Researcher: The target is a DUF2057 domain-containing protein from Psychromonas.

Target sequence: MKLWNLFTFAIASMISTQALADINLTFPPQLKLQLVNEKISNSENALQLKNGQNQIAFQYKTHYRSDGERLLFTSEMILISFKGHDQNYTITLPELNSEEEFEQFNKKPQIALKDDSGKPVKFEQGKLIKEGFQLNRDLVSEVSAYNRTDKPASLHQPATIIVPANGQTEGDVAGQMLDYWYKKADEKTRAQFKARINQ

Starting minibinder: MLLPPDPEEEEFLRLLRRRSERPGFDEFLRAAILDQYGDEEERRYYFADDFDLDSPDLDIDQGIYYLYRAYRGMSREQRKALRRFLAE

The predicted pose of the binder on its target:
């Protein structure tokens, strides 16, 4: 009698500790996160993500020594996107120790994504290339523009649209979507839009 | 022993030196260094103890040196874009 109750309780306890959460994404310290699903993020080593298509923007950063000096390697801005569901995923990056390896990584980034079993997970990757001034980049605008293309790592679904809840009214969805896309547009696009609607 | 800069690195330093003669170069240099060394731990790791990025009397020579070190770690496309900007 008592042993059966203890056994049943232990089984139930084991089941209750098995969490079916959305995604937990882990990554090495050299992955310097910039954006998650078009929003600024500087999380270190781990992210919590919703099920579905997710996109991150990041750089590989590492220090190294050359000729007795401490130098910083910073890669080009990398995008990846992948579809995930109720699992832990891990990004792995190569260990880079020479300028030749850095150059090769910039030409063809070697990135791996693995599931809980250590099996490879399909993902798409791309780069953000900015012409002209390289300092104080507006990465939110750059990623938004990237996602309007058919490039491989594009995040086509507006999964990051936050629709404000108004408990007193059913909101104007068209107006809310206009506000979302207006805020997402760059200054030139917004100015052109304003000019059109004021005619 | 440090190797001398290659011709591309020499051009970058020449463009920076020319730009340092303009008013507001200290403001440009602060912004560029903050952009490249945006993490406070990175700044503590790379900067000499006596380099103060917030000083009203910014050490221009040290600042140029740190920007040059960051430039060496950039991709070819990033370096090209920065040289084009500095040449304006």
């Amino acid at each position: 009698m008592k042993l059966w109750n203890l056994f049943t309780f232990a089984i139930a306890s084991m089941i209750s500790t098995q969490a079916l959460a959305d995604i937990n994404l882990t990554f090495p310290p050299q992955l310097k996160l910039q954006l998650v699903n078009e929003k600024i993020s500087n999380s270190e080593n781990a992210l919590q993500l919703k099920n579905g298509q997710n996109q991150i923007a990041f750089q590989y950063k590492t220090h190294y020594r050359s000729d007795g000096e401490r130098l910083l390697f910073t890669s080009e801005m990398i995008l990846i996107s992948f579809k995930g569901h109720d699992q832990n995923y891990t990004i792995t990056l190569p260990e880079l120790n020479s300028e030749e390896e850095f150059e090769q990584f910039n030409k063809k980034p070697q990135i791996a994504l693995k599931d809980d079993s250590g099996k490879p997970v399909k993902f798409e990757q791309g780069k953000l290339i900015k012409e002209g001034f390289q300092l104080n980049r507006d990465l939110v605008s750059e990623v938004s523009a990237y996602n309007r293309t058919d490039k491989p790592a594009s995040l086509h679904q507006p999964a990051t649209i936050i629709v404000p809840a108004n408990g007193q009214t059913e909101g104007d969805v068209a107006g809310q979507m206009l506000d979302y896309w207006y805020k997402k547009a760059d200054e030139k696009t917004r100015a052109q839009f304003k000019a059109r609607i004021n005619q | 022993m440090l190797l001398p800069p290659d011709p591309e690195e020499e051009e970058f330093l020449r463009l920076l030196r020319r730009r340092s003669e303009r008013p507001g170069f200290d403001e440009f240099l602060r912004a560029a260094i903050l952009d490249q060394y945006g993490d406070e731990e990175e700044r503590r790791y790379y900067f000499a103890d006596d380099f103060d990025l917030d000083s009203p009397d910014l050490d221009i020579d040290q600042g140029i040196y740190y920007l040059y070190r960051a430039y060496r770690g950039m991709s070819r496309e990033q370096r090209k874009a920065l040289r084009r900007f500095l040449a304006e």

Modeller: All structures and binding outcomes here are computed predictions, not measurements.

Researcher: The first trial changes binder G to Q at position 73. Does that weaken or strengthen association with the target?

Modeller: It is predicted to weaken it. G73, in the binder's fourth helix, makes a backbone-to-backbone hydrogen bond with target T74. The glutamine variant has no reliable pose, but a side chain may obstruct that close approach.

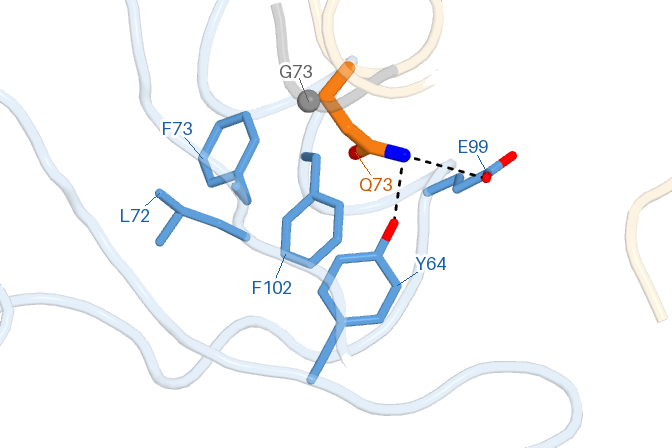
G to Q at position 73, with the old residue gray, the new one orange, and target Y64, L72, F73, E99 and F102 blue. The close-ups each come from a single predicted structure, whose polar contacts are dashed; the text follows the consensus of the predictions, so the two can differ.

Researcher: Is G to N at position 73 worse at binding than the starting design?

Modeller: Yes, far worse in the prediction. Asparagine is shorter than glutamine, yet this binder cannot be placed with confidence either.

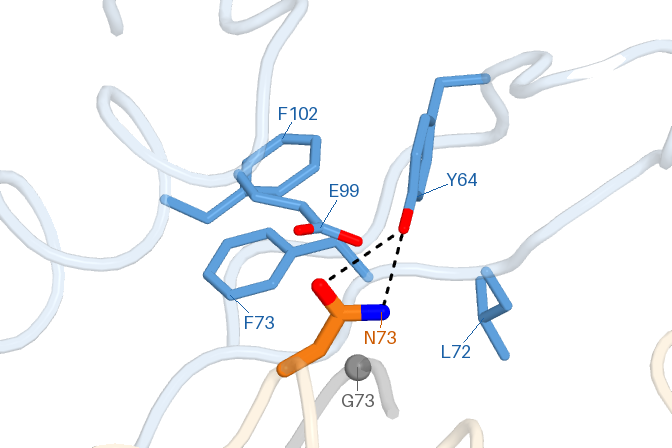
G to N at position 73, with target Y64, L72 and F73.

Researcher: Does G to R at position 73 gain affinity?

Modeller: No, predicted affinity falls sharply. With long, charged arginine replacing glycine, the pose is again uncertain. The starting design remains the current lead.

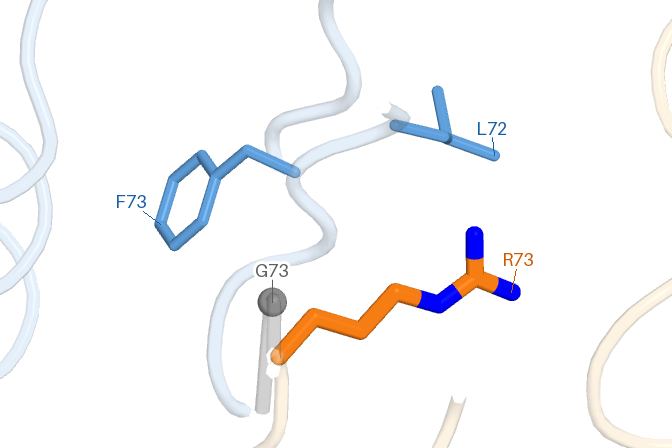
G to R at position 73, with target L72 and F73.

Researcher: Does A to V at position 81 weaken or strengthen association?

Modeller: It strengthens the modelled association and is carried forward. In the binder's fifth helix, alanine rested against target Q134, whereas valine lies against G132 and F133, perhaps a better fit to that loop. Elsewhere, binder D35 loses its hydrogen bond to the target's N136 backbone, and binder E77 approaches the like-charged target E76.

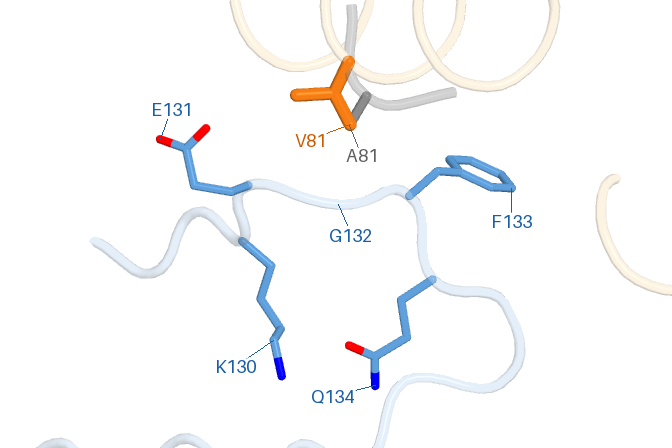
A to V at position 81, with target G132, F133 and Q134.

Researcher: Is L to P at position 3 worse at binding than the current lead?

Modeller: Yes, it is predicted to be worse. Leucine, in the binder's opening loop, touches target D67 and hydrogen-bonds to it through its own backbone. Proline restricts the backbone and lacks an amide hydrogen, which could disrupt this, though there is no dependable pose to confirm it.

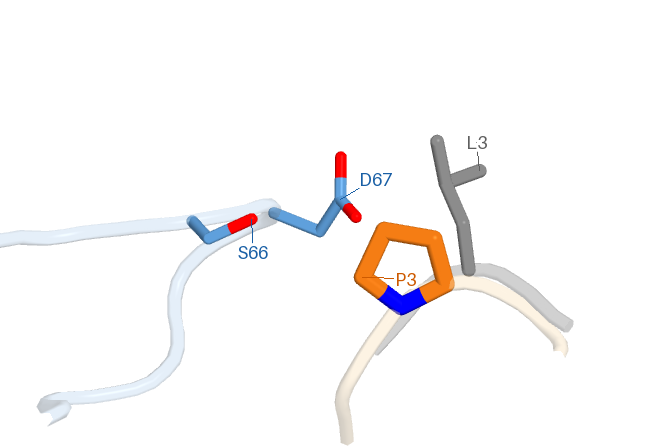
L to P at position 3, overlaid on the earlier design's pose, with target S66 and D67.

Researcher: Is D to Q at position 35 a gain-of-affinity change?

Modeller: Yes, computed affinity improves, and the change is kept. In the second helix, aspartate only grazed target N136 and R137, and glutamine brushes F133 through N136, which explains little. Elsewhere, binder R79 gains a salt bridge to target E103 and binder Q78 meets target E76, while binder L3 loses its hydrogen bond.

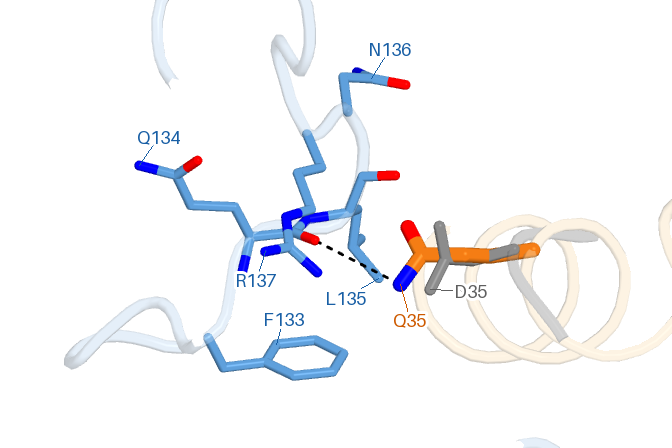
D to Q at position 35, with target F133 through R137.

Researcher: Does E to R at position 42 weaken or strengthen association?

Modeller: It weakens it in the model. Glutamate, in the third helix, forms a salt bridge with target K61. Arginine gives that up and sits near target K32, so this positive patch probably prefers an acid. Binder Y46 also loses hydrogen bonds.

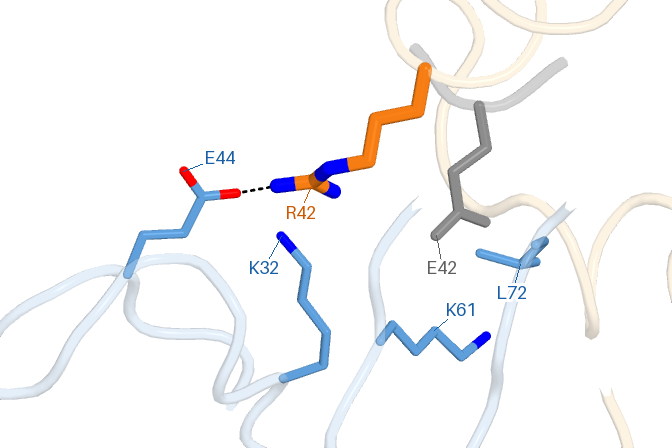
E to R at position 42, with target K32 and K61.

Researcher: Is Y to I at position 37 worse at binding than the current lead?

Modeller: Yes, predicted binding is much worse. This loop tyrosine leans on target L72. Isoleucine is hydrophobic too, but may lack the ring's reach and flat face. Its pose is too uncertain to tell.

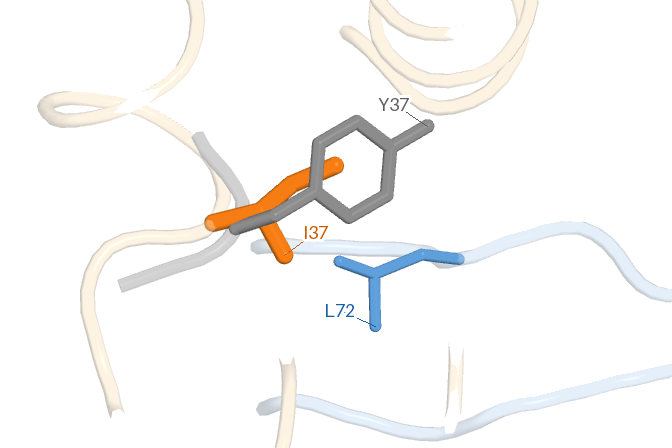
Y to I at position 37, with target L72.

Researcher: Does Y to F at position 46 gain affinity?

Modeller: No, it reduces predicted affinity. This third-helix tyrosine nestles against target H63, R70, L71 and L72, hydrogen-bonding to H63 and the L71 and L72 backbone. Phenylalanine keeps the packing without those bonds, suggesting that the hydroxyl matters.

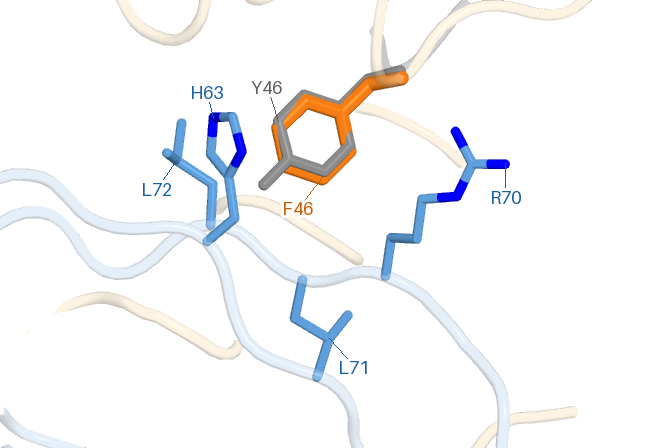
Y to F at position 46, with target H63, R70, L71 and L72.

Researcher: Does Y to Q at position 45 weaken or strengthen association?

Modeller: It greatly weakens the computed association. Tyrosine, also in the third helix, lies against target H63 and R70, and its backbone hydrogen-bonds to R70. Glutamine hardly reaches either, so the broad ring seems important.

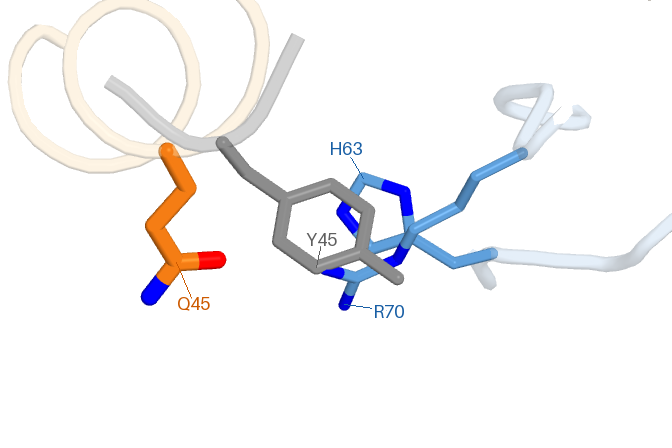
Y to Q at position 45, with target H63 and R70.

Researcher: Is G to Y at position 73 worse at binding than the current lead?

Modeller: Yes, far worse by prediction. No trustworthy pose emerges. A bulky ring plausibly cannot fit where glycine bonds to the target's T74 backbone.

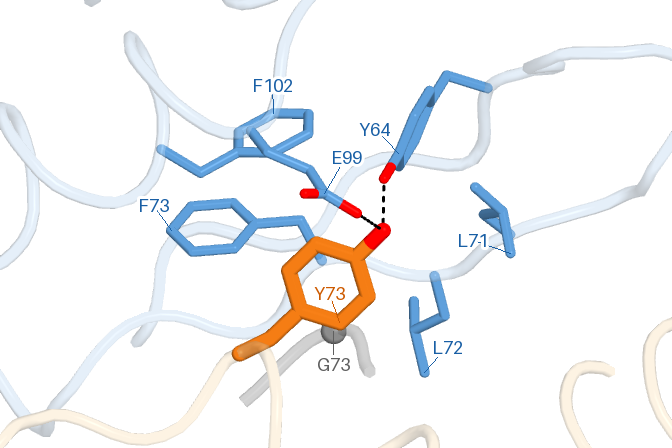
G to Y at position 73, with target Y64, L71, L72 and F73.

Researcher: Is Y to S at position 46 a gain-of-affinity change?

Modeller: No, expected affinity drops steeply. Serine still hydrogen-bonds to target H63, but loses the packing and the bonds to the target backbone. Alongside phenylalanine's smaller loss, this suggests that both ring and hydroxyl contribute.

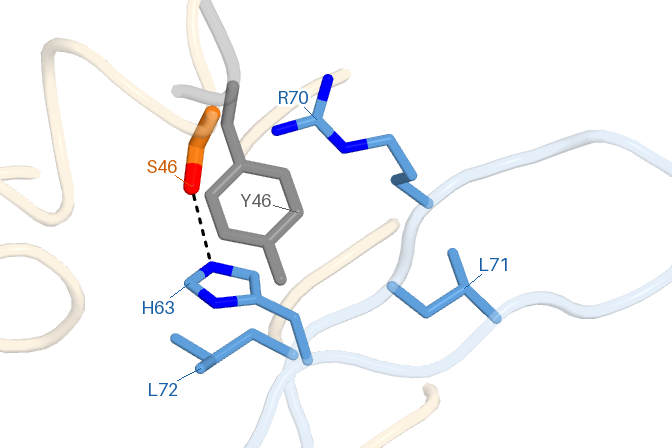
Y to S at position 46, with target H63, R70, L71 and L72.

Researcher: Does V to S at position 81 weaken or strengthen association?

Modeller: Neither, as the predictions are about the same, so valine stays. Serine loses contact with target E131 but still meets G132 and F133. Since a small polar residue does about as well, hydrophobicity alone is unlikely to explain valine's advantage over alanine.

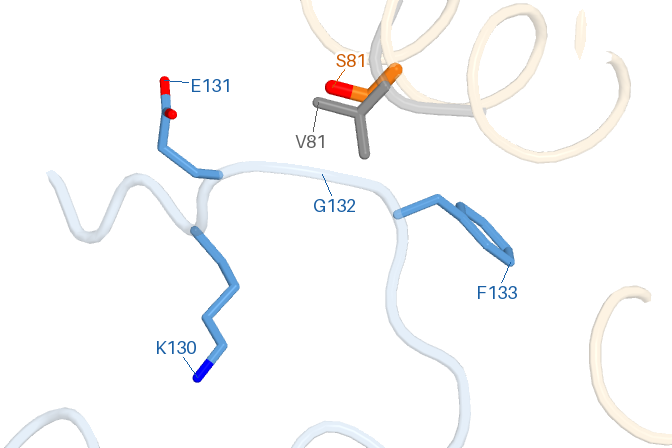
V to S at position 81, with target E131, G132 and F133.

Researcher: Is G to H at position 73 worse at binding than the current lead?

Modeller: Yes, modelled binding is far worse. Histidine also leaves the placement unresolved. Amide, charged and aromatic replacements all lose, which points to a need for glycine's small size or backbone freedom.

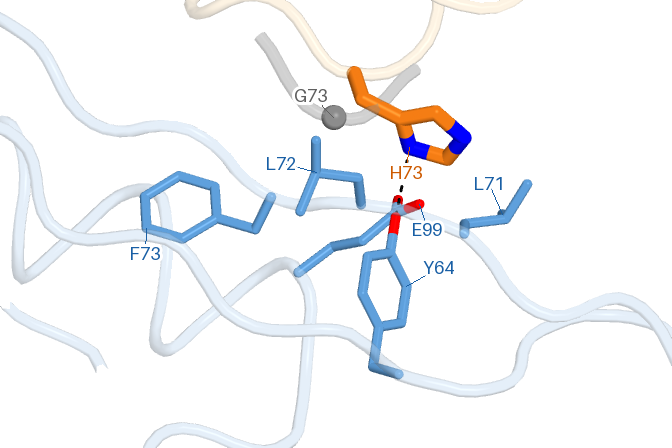
G to H at position 73, with target Y64, L71, L72 and F73.

Researcher: Does Y to R at position 45 gain affinity?

Modeller: No, there is a large predicted loss. Tyrosine's packing against target H63 and R70 gives way to a positive charge beside R70. Repulsion may contribute, but neutral glutamine also fares badly, so the missing ring is the likelier shared cause.

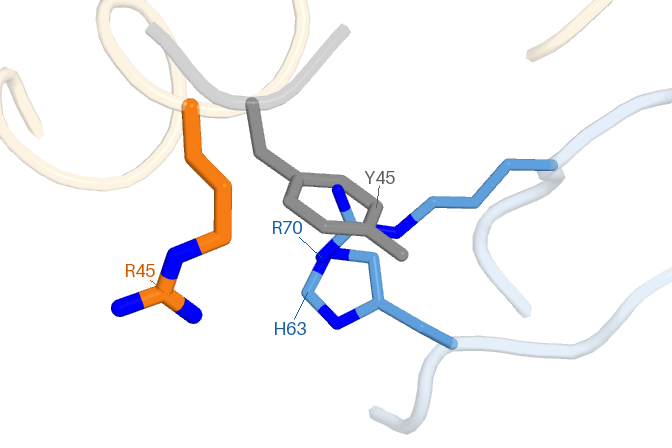
Y to R at position 45, with target H63 and R70.

Researcher: Does M to G at position 1 weaken or strengthen association?

Modeller: It weakens predicted association. Either residue at the binder's tip hydrogen-bonds through its backbone to target E69, so local contacts don't explain this. Binder R79 loses its salt bridge to target E103, but that also happens with serine at 81, at no clear cost.

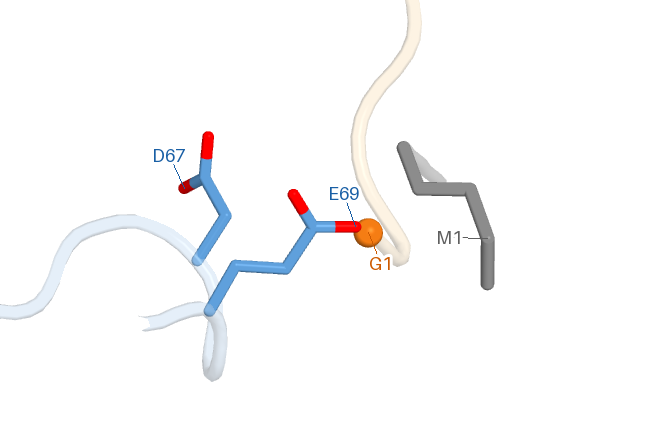
M to G at position 1, with target D67 and E69.

Researcher: Is E to R at position 77 worse at binding than the current lead?

Modeller: No, it is predicted to bind better and becomes the current lead. Glutamate, in the fifth helix, only skimmed target E76, another acid. Arginine forms a salt bridge with E76, rests on target I129 and hydrogen-bonds to the K130 backbone, so both charge and reach probably help. Binder Q35 also gains a bond to the target's N136 backbone, while the R79 salt bridge is lost.

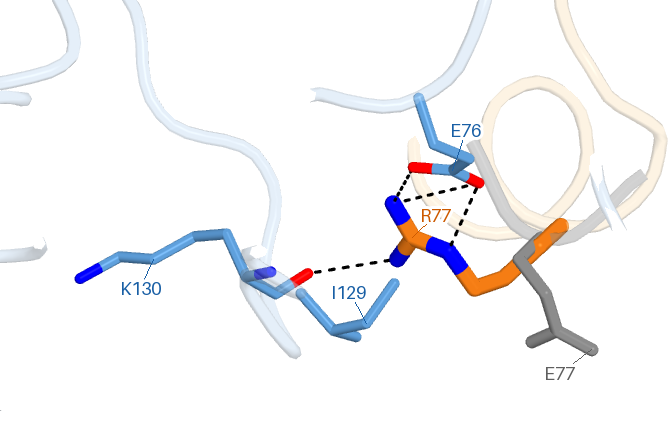
E to R at position 77, with target E76, I129 and K130.

Researcher: Which design is best overall?

Modeller: The one combining A to V at position 81, D to Q at position 35 and E to R at position 77. It is predicted to bind far better than the start, with a confidently modelled interface.

Final sequence: MLLPPDPEEEEFLRLLRRRSERPGFDEFLRAAILQQYGDEEERRYYFADDFDLDSPDLDIDQGIYYLYRAYRGMSRRQRKVLRRFLAE

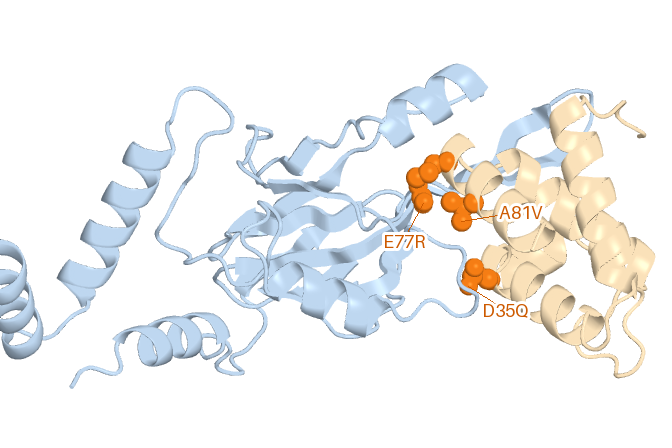
The final complex, with the target pale blue, the binder pale orange, and side chains that differ from the start as orange spheres.

Researcher: What does this target want from a binder?

Modeller: The predictions favor aromatic rings against the target strands bearing H63 and R70 through L72: binder Y37, Y45 and Y46, with the Y46 hydroxyl intact. They also favor glycine at binder position 73, bonded to the target's T74 backbone. Charges do best when complementary, with an acid at binder 42 facing target K61 and arginine at binder 77 facing target E76. Along the target loop from G132 to N136, they favor glutamine at binder 35 and valine or serine at 81.

In the binder, they argue against replacing G73, removing those tyrosine rings, putting positive charge at 42 or 45, and introducing proline at 3 or glycine at 1.